Reshaping an antibody Fv against a bacterial TNase-like domain

The target was a TNase-like domain-containing protein from bacteria, and the binder was an antibody Fv, one VH paired with one VL.

Target sequence: MIGAVIMCLVVAASDADTVRCADGRRVRLAGISALERDGSCNSRPYCPAMRHKQAQPIAARLTLGRTIAFRVVGKSYDRDVGENKALRCALVQSGAAVEWPRYMRRYRLRGCGR

Starting binder, VH and VL: VH: QVQLQQSGSEMARPGASVKLPCKASGDTSKNYIIHWVKQRHGHGPEWIGNIAPEYGVANYAEKFKNKVTLTVDRSSRTVYMHLSRLTSEDSAVYYCTRNSPPVPLAYWGQGTSLTVSS VL: DILMTQTPLSLPVSLGDQASISCRSSQNLLLDNELVAIEWYLQRPGQSPKLLIYKVSNRASGVPDRFSGSGSGTDFTLKISRVEAEDLGIYYCFQILDDPLTFGGGTKLEIK

Computed backbone of the complex, before any changes:
């Protein structure tokens, strides 16, 4: 439900912008984009330089085995779109993901420069 | 039905290392978290850390970072807790636990009693 | 680290009494008005801890309705309306908000 906060015990992190919670939910991290496995970028011209091979382990270390609170701000196919500023900004600061301006505006998210 | 098998007791000398197993059975879930908890006699439990066995990714409480290493043998579905440079302070019961939504410590092993003595 | 402080350390009771155990966290465990990251466990002698309450007030499967949890923010309470012999042991509160996950120091419920 949009507006709700969920507690996500992260049990899977196959890429740098989506996690799977222990309850089966898939959470897409709000307002950011990471490169796909094949190097493609869906957020052009806002693309991270870091390849999936390097980005995924960073995201895994930041999320797996941790319980992360996400505020649900939207839906994307079978995923909830979840906001957690500390996690979003850790991924951006590491270079594993970039902020996607269209979705930063859509979800009214504050940028990581603050 | 999920069961976590631990060894019942382990003995070690000061300065040695020990490797405590936690074998998960009765469940085919691939994505779960195994936590470890230390409890000294007469004391409350302490969370040591956890591991995501599918990925081999571990998290540690700061207190245990230089004492504990968590590893996994995925083929046997066994997680190991390695304790190094043992002292009498390491004598305790060590539990492994596994999550079940929404609870992180839902299933508990029977515990391994570690005794470190000269 | 989030400190979890329980009171009392020991709670002597007679069977049939009401019992009340307090837990205070060093940080707010309520996220966004709805999310509360606290659990209660009972450890009977010689056993591993068993979950009683999750998310402040939800009883785990098989837990009798004489157990109730309440609280918000930093202050949480576990109540037992009529203590039975099987309720004796050590009670721990536990926070799941942030690493390291931390237990309270325990409250021993024992017969007077």
């Amino acid at each position: 439900m949009i507006g709700a906060v969920i507690m996500c015990l992260v049990v899977a992190a196959s890429d740098a912008d989506t996690v799977r919670c222990a309850d089966g939910r898939r959470v897409r991290l709000a307002g950011i984009s990471a490169l796909e496995r094949d190097g493609s970028c869906n957020s052009r011209p806002y693309c991270p330089a870091m390849r999936h091979k390097q980005a995924q382990p960073i995201a895994a270390r930041l999320t797996l085995g941790r319980t992360i609170a996400f505020r649900v701000v939207g839906k994307s196919y079978d995923r909830d779109v979840g906001e957690n500023k500390a996690l979003r900004c850790a991924l951006v600061q590491s270079g594993a993901a970039v902020e996607w301006p269209r979705y930063m505006r859509r979800y009214r998210l504050r940028g990581c420069g603050r | 039905q999920v069961q976590l098998q631990q060894s019942g007791s382990e003995m070690a000398r000061p300065g040695a290392s020990v490797k405590l197993p936690c074998k998960a059975s009765g469940d085919t879930s691939k994505n779960y978290i195994i936590h470890w908890v230390k409890q000294r006699h007469g004391h409350g439990p302490e969370w040591i850390g956890n591991i995501a066995p599918e990925y081999g990714v571990a998290n540690y409480a700061e207190k245990f970072k230089n004492k504990v290493t968590l590893t996994v043998d995925r083929s046997s579905r066994t997680v190991y807790m390695h304790l190094s440079r043992l002292t009498s302070e390491d004598s305790a019961v060590y539990y492994c636990t596994r999550n079940s939504p929404p609870v992180p410590l839902a299933y508990w092993g029977q515990g391994t009693s570690l005794t470190v003595s000269s | 680290d989030i400190l979890m402080t329980q009171t009392p350390l020991s709670l002597p009771v007679s069977l049939g009494d009401q019992a009340s155990i307090s837990c205070r966290s060093s940080q707010n465990l309520l996220l966004d008005n709805e999310l509360v990251a606290i659990e209660w466990y009972l450890q009977r002698p010689g056993q591993s801890p068993k979950l009683l309450i999750y998310k402040v007030s939800n009883r785990a499967s098989g837990v009798p309705d004489r157990f109730s949890g309440s609280g918000s923010g930093t202050d949480f309470t576990l109540k037992i309306s009529r203590v039975e012999a099987e309720d004796l042991g050590i009670y721990y509160c536990f926070q799941i908000l942030d690493d390291p996950l931390t237990f309270g120091g325990g409250t021993k419920l024992e017969i007077k």

Residues were numbered sequentially along each chain, not by an antibody scheme. The structures and the outcomes were all computed: each effect reflects how a structure prediction model scored the interface, and no experiment has confirmed any of them.

The site was mostly a greasy patch built from target strands, with V5, M7, V11 and A12 on one side and L64, G65 and T67 on another. Charged residues, R20, D23, R25 and R66, sat around it. In the starting model, VH Y55 packed on target A12, A13 and L64, while VH N50 and N59 hydrogen-bonded to the backbone of target G65 and L64. VH I33 sat against L9, V11 and G65. On the light side, VL L31 and L35 covered M7, and L35 also reached V5 and I6. Each mutant below was compared with the reference, meaning the best design up to that point.

1. The first mutant carried two VL changes, L35→N in CDR-L1 and L101→Y in CDR-L3. In summary, the prediction was an improvement, and the mutant became the reference. L35 had packed on target V5, I6 and M7, and N35 kept no steady contact there. L101 had touched nothing steadily, whereas Y101 hydrogen-bonded to T67 and to the backbone of G65 and T67. The likely reason is that tyrosine could both pack and hydrogen-bond where leucine could only pack, but the two changes were not separated.

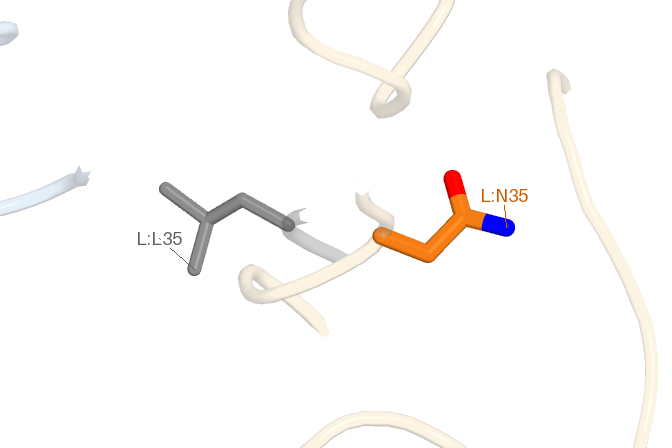
Close-up of VL L35→N with the old binder laid onto the new pose, old side chain gray and new one orange; target residues are blue in these close-ups, but none is close enough to be drawn here. Dashes in these pictures mark polar contacts in a single prediction; the text counts only contacts that most of the models share.

2. The next mutant had a single change, VH N31→D in CDR-H1. Applied to this binder, it was predicted to be beneficial for binding the target, and it was carried forward. Both the old asparagine and the new aspartate packed on target A12, so the contacts at this position did not explain the gain. I would infer that a negative charge suited a neighborhood containing the positively charged R20, although no contact with R20 appeared in this model.

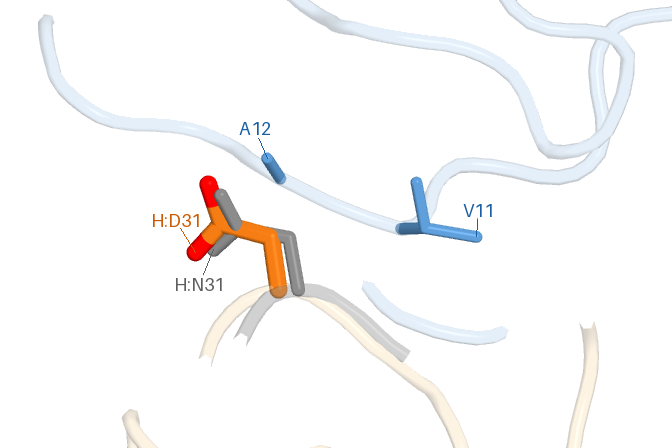
Close-up of VH N31→D, with target V11 and A12.

3. This mutant combined VH I33→E with VL N33→H and K55→Q. Predicted binding deteriorated sharply versus the reference, which stayed in place. In the reference, VH I33 packed on target V11 and G65, and VL K55 formed a salt bridge with D23. The model did not place the mutant reliably, so its new contacts cannot be read. An acid in place of isoleucine beside V11 probably hurt, but K55→Q also removed a charge that had paired with D23, and the shares are unknown.

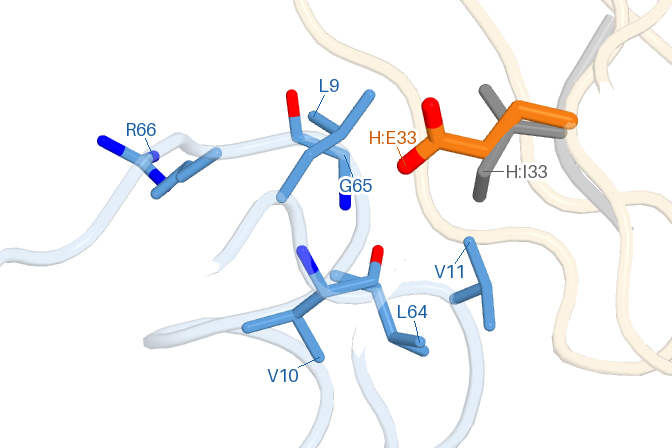
Close-up of VH I33→E laid onto the earlier design's pose, with target L9, V10, V11, L64, G65 and R66.

4. Here three VH changes came together: H35→L, Y55→W and S100→I. In summary, the prediction was a neutral change, and the reference was kept. W55 still packed on target A12 and L64 but lost A13, including the hydrogen bond to its backbone. H35 and S100 had made only marginal contacts, with L9 and A22, and their replacements made no steady ones. Nearby, VH N99 gained a hydrogen bond to the backbone of A22. Tryptophan probably served because it kept an aromatic ring on the patch.

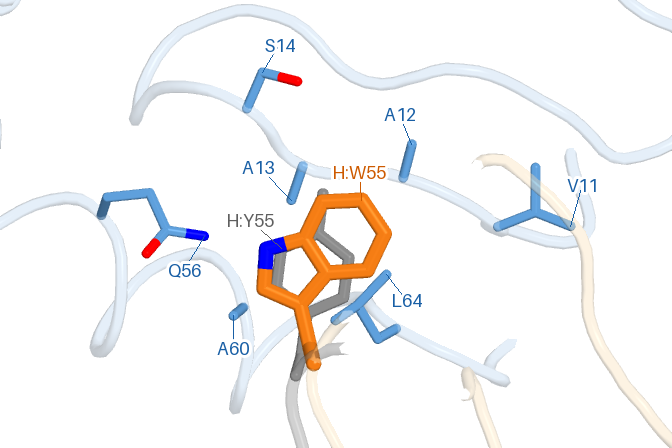
Close-up of VH Y55→W, with target V11, A12, A13, S14, Q56, A60 and L64.

5. The same position came up again, with VH Y55→Q alongside VH P101→W in CDR-H3. Together they were predicted to be strongly detrimental to binding the target, and neither was kept. Q55 held on to L64 but lost A12, A13 and the hydrogen bond to the A13 backbone. W101 packed on A22 and D23 and hydrogen-bonded to the D23 backbone, yet the VL K55 salt bridge with D23 disappeared. Glutamine has no aromatic ring to cover the patch, which may account for much of the loss, though W101 could have contributed.

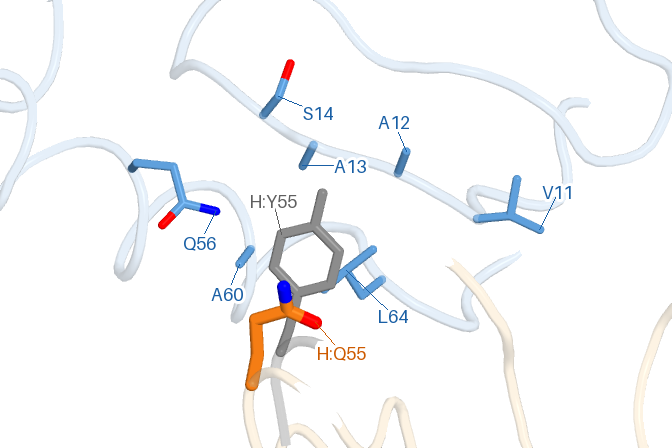
Close-up of VH Y55→Q, with target V11, A12, A13, S14, Q56, A60 and L64.

6. This mutant placed a tyrosine in each chain, VH D31→Y and VL L31→Y. Binding was predicted to weaken versus the reference, and both changes were dropped. On paper the contacts grew: VH Y31 packed on target V11 as well as A12, and VL Y31 added A69 to V5 and M7. Added contact was evidently not enough. Losing the negative charge of VH D31 near R20 is a plausible cause, but VL Y31 cannot be excluded.

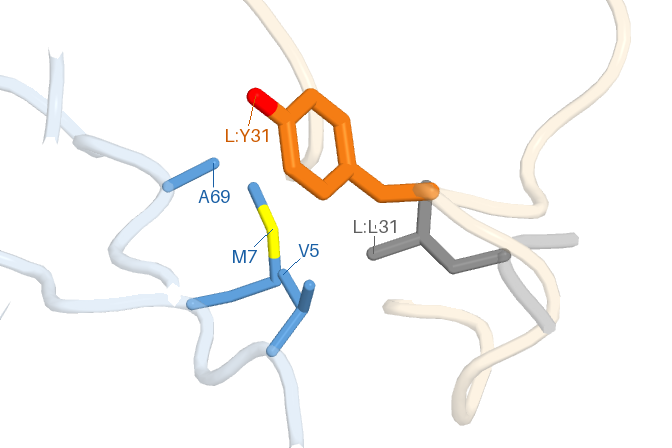
Close-up of VL L31→Y with the old binder laid onto the new pose, with target V5, M7 and A69.

7. Three VL changes came next: L31→V and D32→G in CDR-L1, and D99→L in CDR-L3. In summary, an improvement was predicted, and all three entered the reference. V31 kept its packing on target M7 but gave up V5, which G32 only grazed. D99 had made no steady contact, while L99 packed on R66. That added contact from a larger, nonpolar side chain may have helped, but nothing here isolates it from the other two changes.

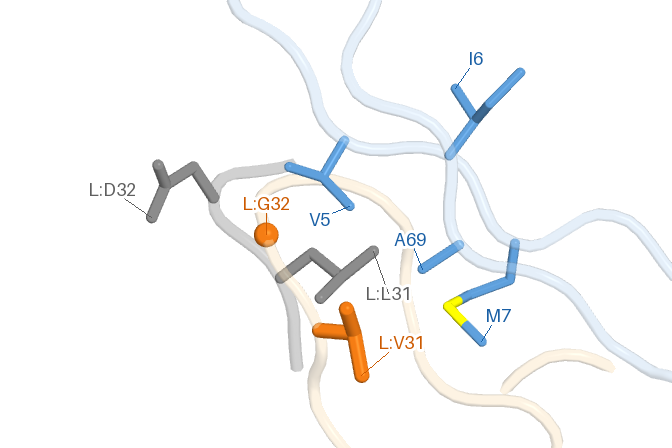
Close-up of VL L31→V and D32→G, with target V5, I6, M7 and A69.

8. A single change followed, VL V36→S in CDR-L1. Applied to this binder, it was predicted to be neutral for binding the target, and the reference stayed as it was. Neither valine nor serine made steady contact with the target, so a switch from nonpolar to polar had little there to disturb.

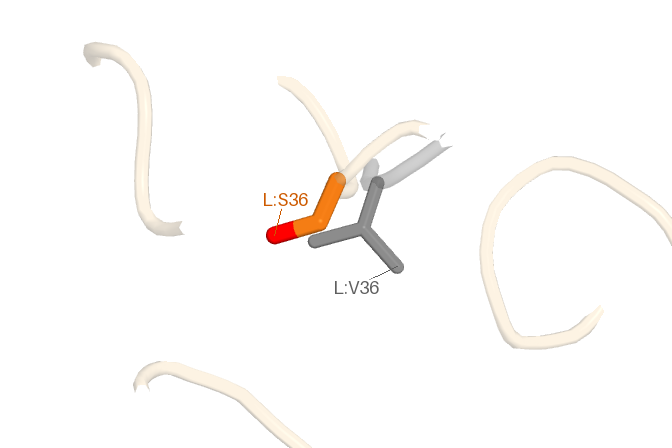
Close-up of VL V36→S, with no target residue close enough to be drawn.

9. This mutant paired VH Y55→F with VL Y101→R. Predicted binding held steady versus the reference, and the changes were not carried forward. F55 kept its packing on target A12, A13 and L64 but lost the hydrogen bonds to the backbone of A13 and S14. R101 lost the tyrosine's hydrogen bonds to G65 and T67 and made only light contact. Elsewhere VL N35 gained a hydrogen bond to the V5 backbone, which may have offset some of this. At VH 55, the ring seemed to matter more than the hydroxyl.

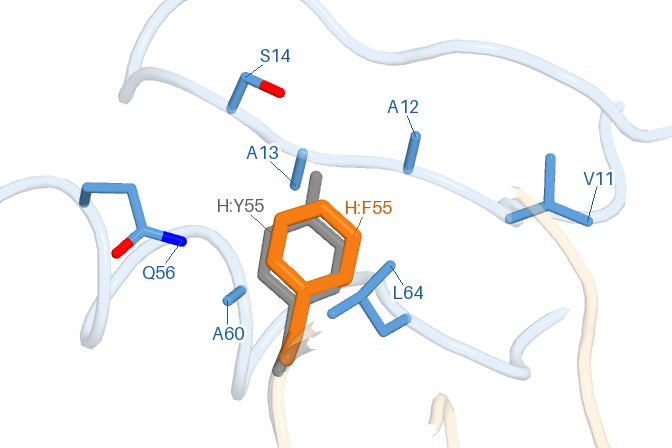
Close-up of VH Y55→F, with target V11, A12, A13, S14, Q56, A60 and L64.

10. Next came VH I33→Q with VL I96→T. In summary, the prediction was a severe setback, and the reference was kept. Q33 stayed against target G65 but lost V11. T96 kept its backbone hydrogen bond to T67 but lost the packing on L9. Both changes put a polar side chain where a nonpolar one had met a nonpolar residue, a likely reason for the loss, though the two cannot be weighed separately.

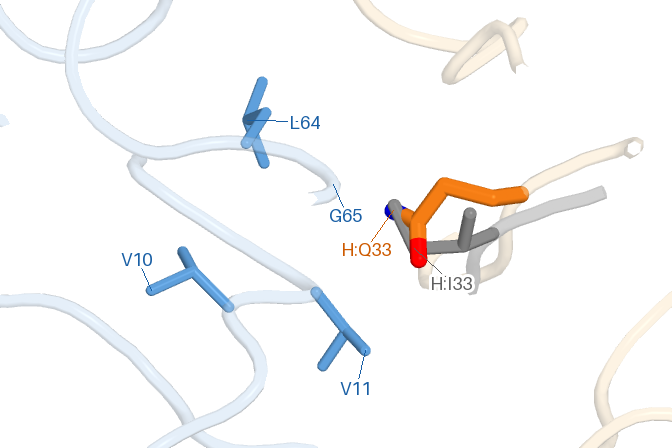
Close-up of VH I33→Q, with target V10, V11, L64 and G65.

11. This mutant joined VH P101→Y and P104→T with VL E34→G. The combination was predicted to be beneficial for binding the target, and it became the reference. Y101 packed on target A22 as well as D23, where P101 had reached only D23. T104 lost a marginal touch on L9. G34 gave up contacts with I6 and M7 and a salt bridge with R25, so the gain came despite real losses. The larger aromatic surface of Y101 is a reasonable explanation, but not an isolated one.

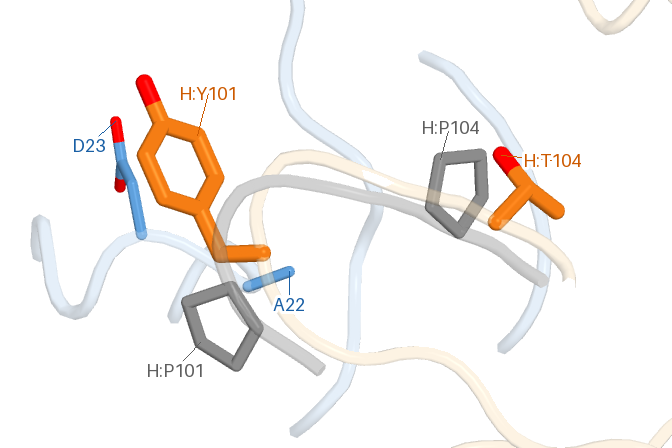
Close-up of VH P101→Y and P104→T with the old binder laid onto the new pose, with target A22 and D23.

12. Three VH changes followed: D31→F, N50→Y and V57→I. Binding was predicted to deteriorate versus the reference, and none was kept. F31 still packed on target V11 and A12 but lost the salt bridge that D31 had by then formed with R20. Y50 hydrogen-bonded to the L64 backbone instead of G65, while N59 lost its bonds to L64 and R66. I57 kept every contact of V57. The lost charge pairing probably contributed, alongside the disturbed hydrogen bonds.

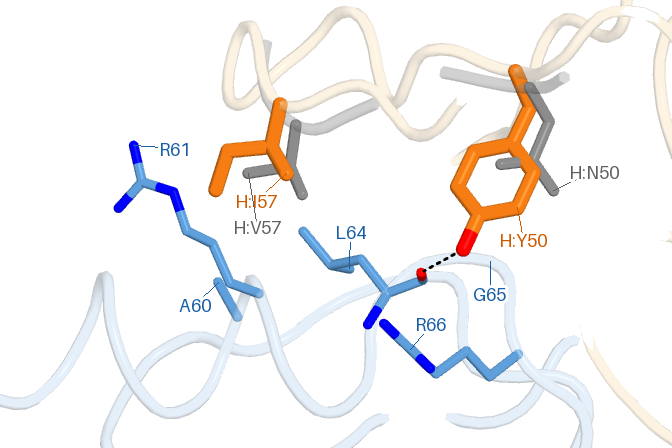
Close-up of VH V57→I and N50→Y, with target A60, R61, L64, G65 and R66.

13. This mutant combined VH A52→L with VL N35→D. In summary, a large setback was predicted, and the reference stood. L52 added target V11 to its packing on L64. D35 lost what N35 had, a hydrogen bond to the V5 backbone and packing on M7. A negative charge probably fitted poorly beside those nonpolar residues, but the larger L52 may have done harm too.

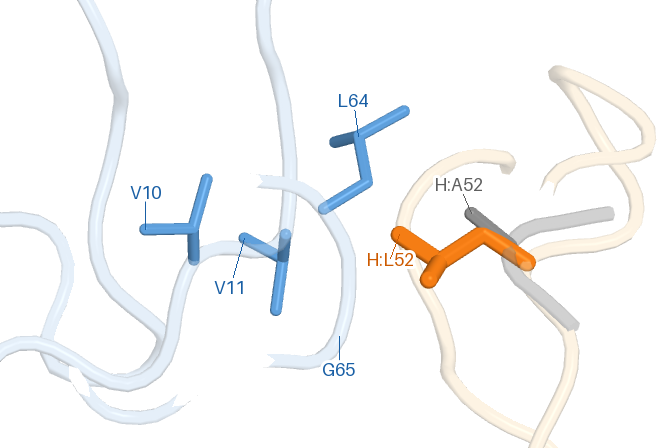
Close-up of VH A52→L, with target V10, V11, L64 and G65.

14. The changes here were VH Y32→Q and Y101→S, with VL V31→D. Together they were predicted to be strongly detrimental to binding the target, so the reference was unchanged. Q32 lost a faint contact with target V11. S101 hydrogen-bonded to the A22 backbone but no longer packed on A22 and D23. VL D31 kept M7 and lost A69. Less nonpolar and aromatic surface is the likely common thread, with no way to rank the three.

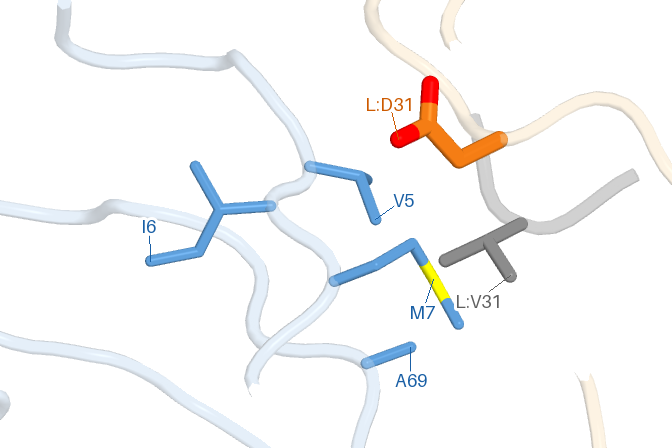
Close-up of VL V31→D, with target V5, I6, M7 and A69.

That left mutant 11 as the overall best, predicted to bind far better than the starting design. It carried VH N31→D, P101→Y and P104→T, and VL L31→V, D32→G, E34→G, L35→N, D99→L and L101→Y.

Final binder, VH and VL: VH: QVQLQQSGSEMARPGASVKLPCKASGDTSKDYIIHWVKQRHGHGPEWIGNIAPEYGVANYAEKFKNKVTLTVDRSSRTVYMHLSRLTSEDSAVYYCTRNSYPVTLAYWGQGTSLTVSS VL: DILMTQTPLSLPVSLGDQASISCRSSQNLLVGNGNVAIEWYLQRPGQSPKLLIYKVSNRASGVPDRFSGSGSGTDFTLKISRVEAEDLGIYYCFQILDLPYTFGGGTKLEIK

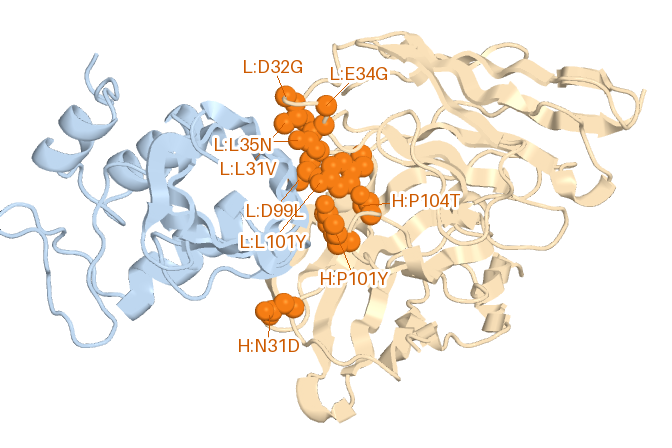
The whole final complex, target pale blue and binder pale orange, with the side chains that differ from the start as orange spheres.

So what did this target want? The predictions favored an aromatic side chain at VH 55, over A12, A13 and L64: tryptophan and phenylalanine came in neutral mutants, glutamine in a sharply worse one. They favored a nonpolar side chain at VH 33, against V11, since glutamate and glutamine both came with large losses. They favored aspartate at VH 31, near R20, and that gain was seen in isolation.

Other lessons are softer, because the changes came in groups. VH 101 looked best as tyrosine on A22 and D23, with tryptophan and serine both in losing mutants. VL 31 suited a compact nonpolar residue on M7, and VL 35 an uncharged asparagine rather than aspartate. VL Y101 arrived with a gain, yet arginine there was part of a neutral mutant, so tyrosine may not be essential. VH N50 and N59 were best left to hydrogen-bond along L64, G65 and R66. What the predictions advised against was placing acids or other polar groups against the nonpolar strands, and trusting added contacts alone to mean tighter binding.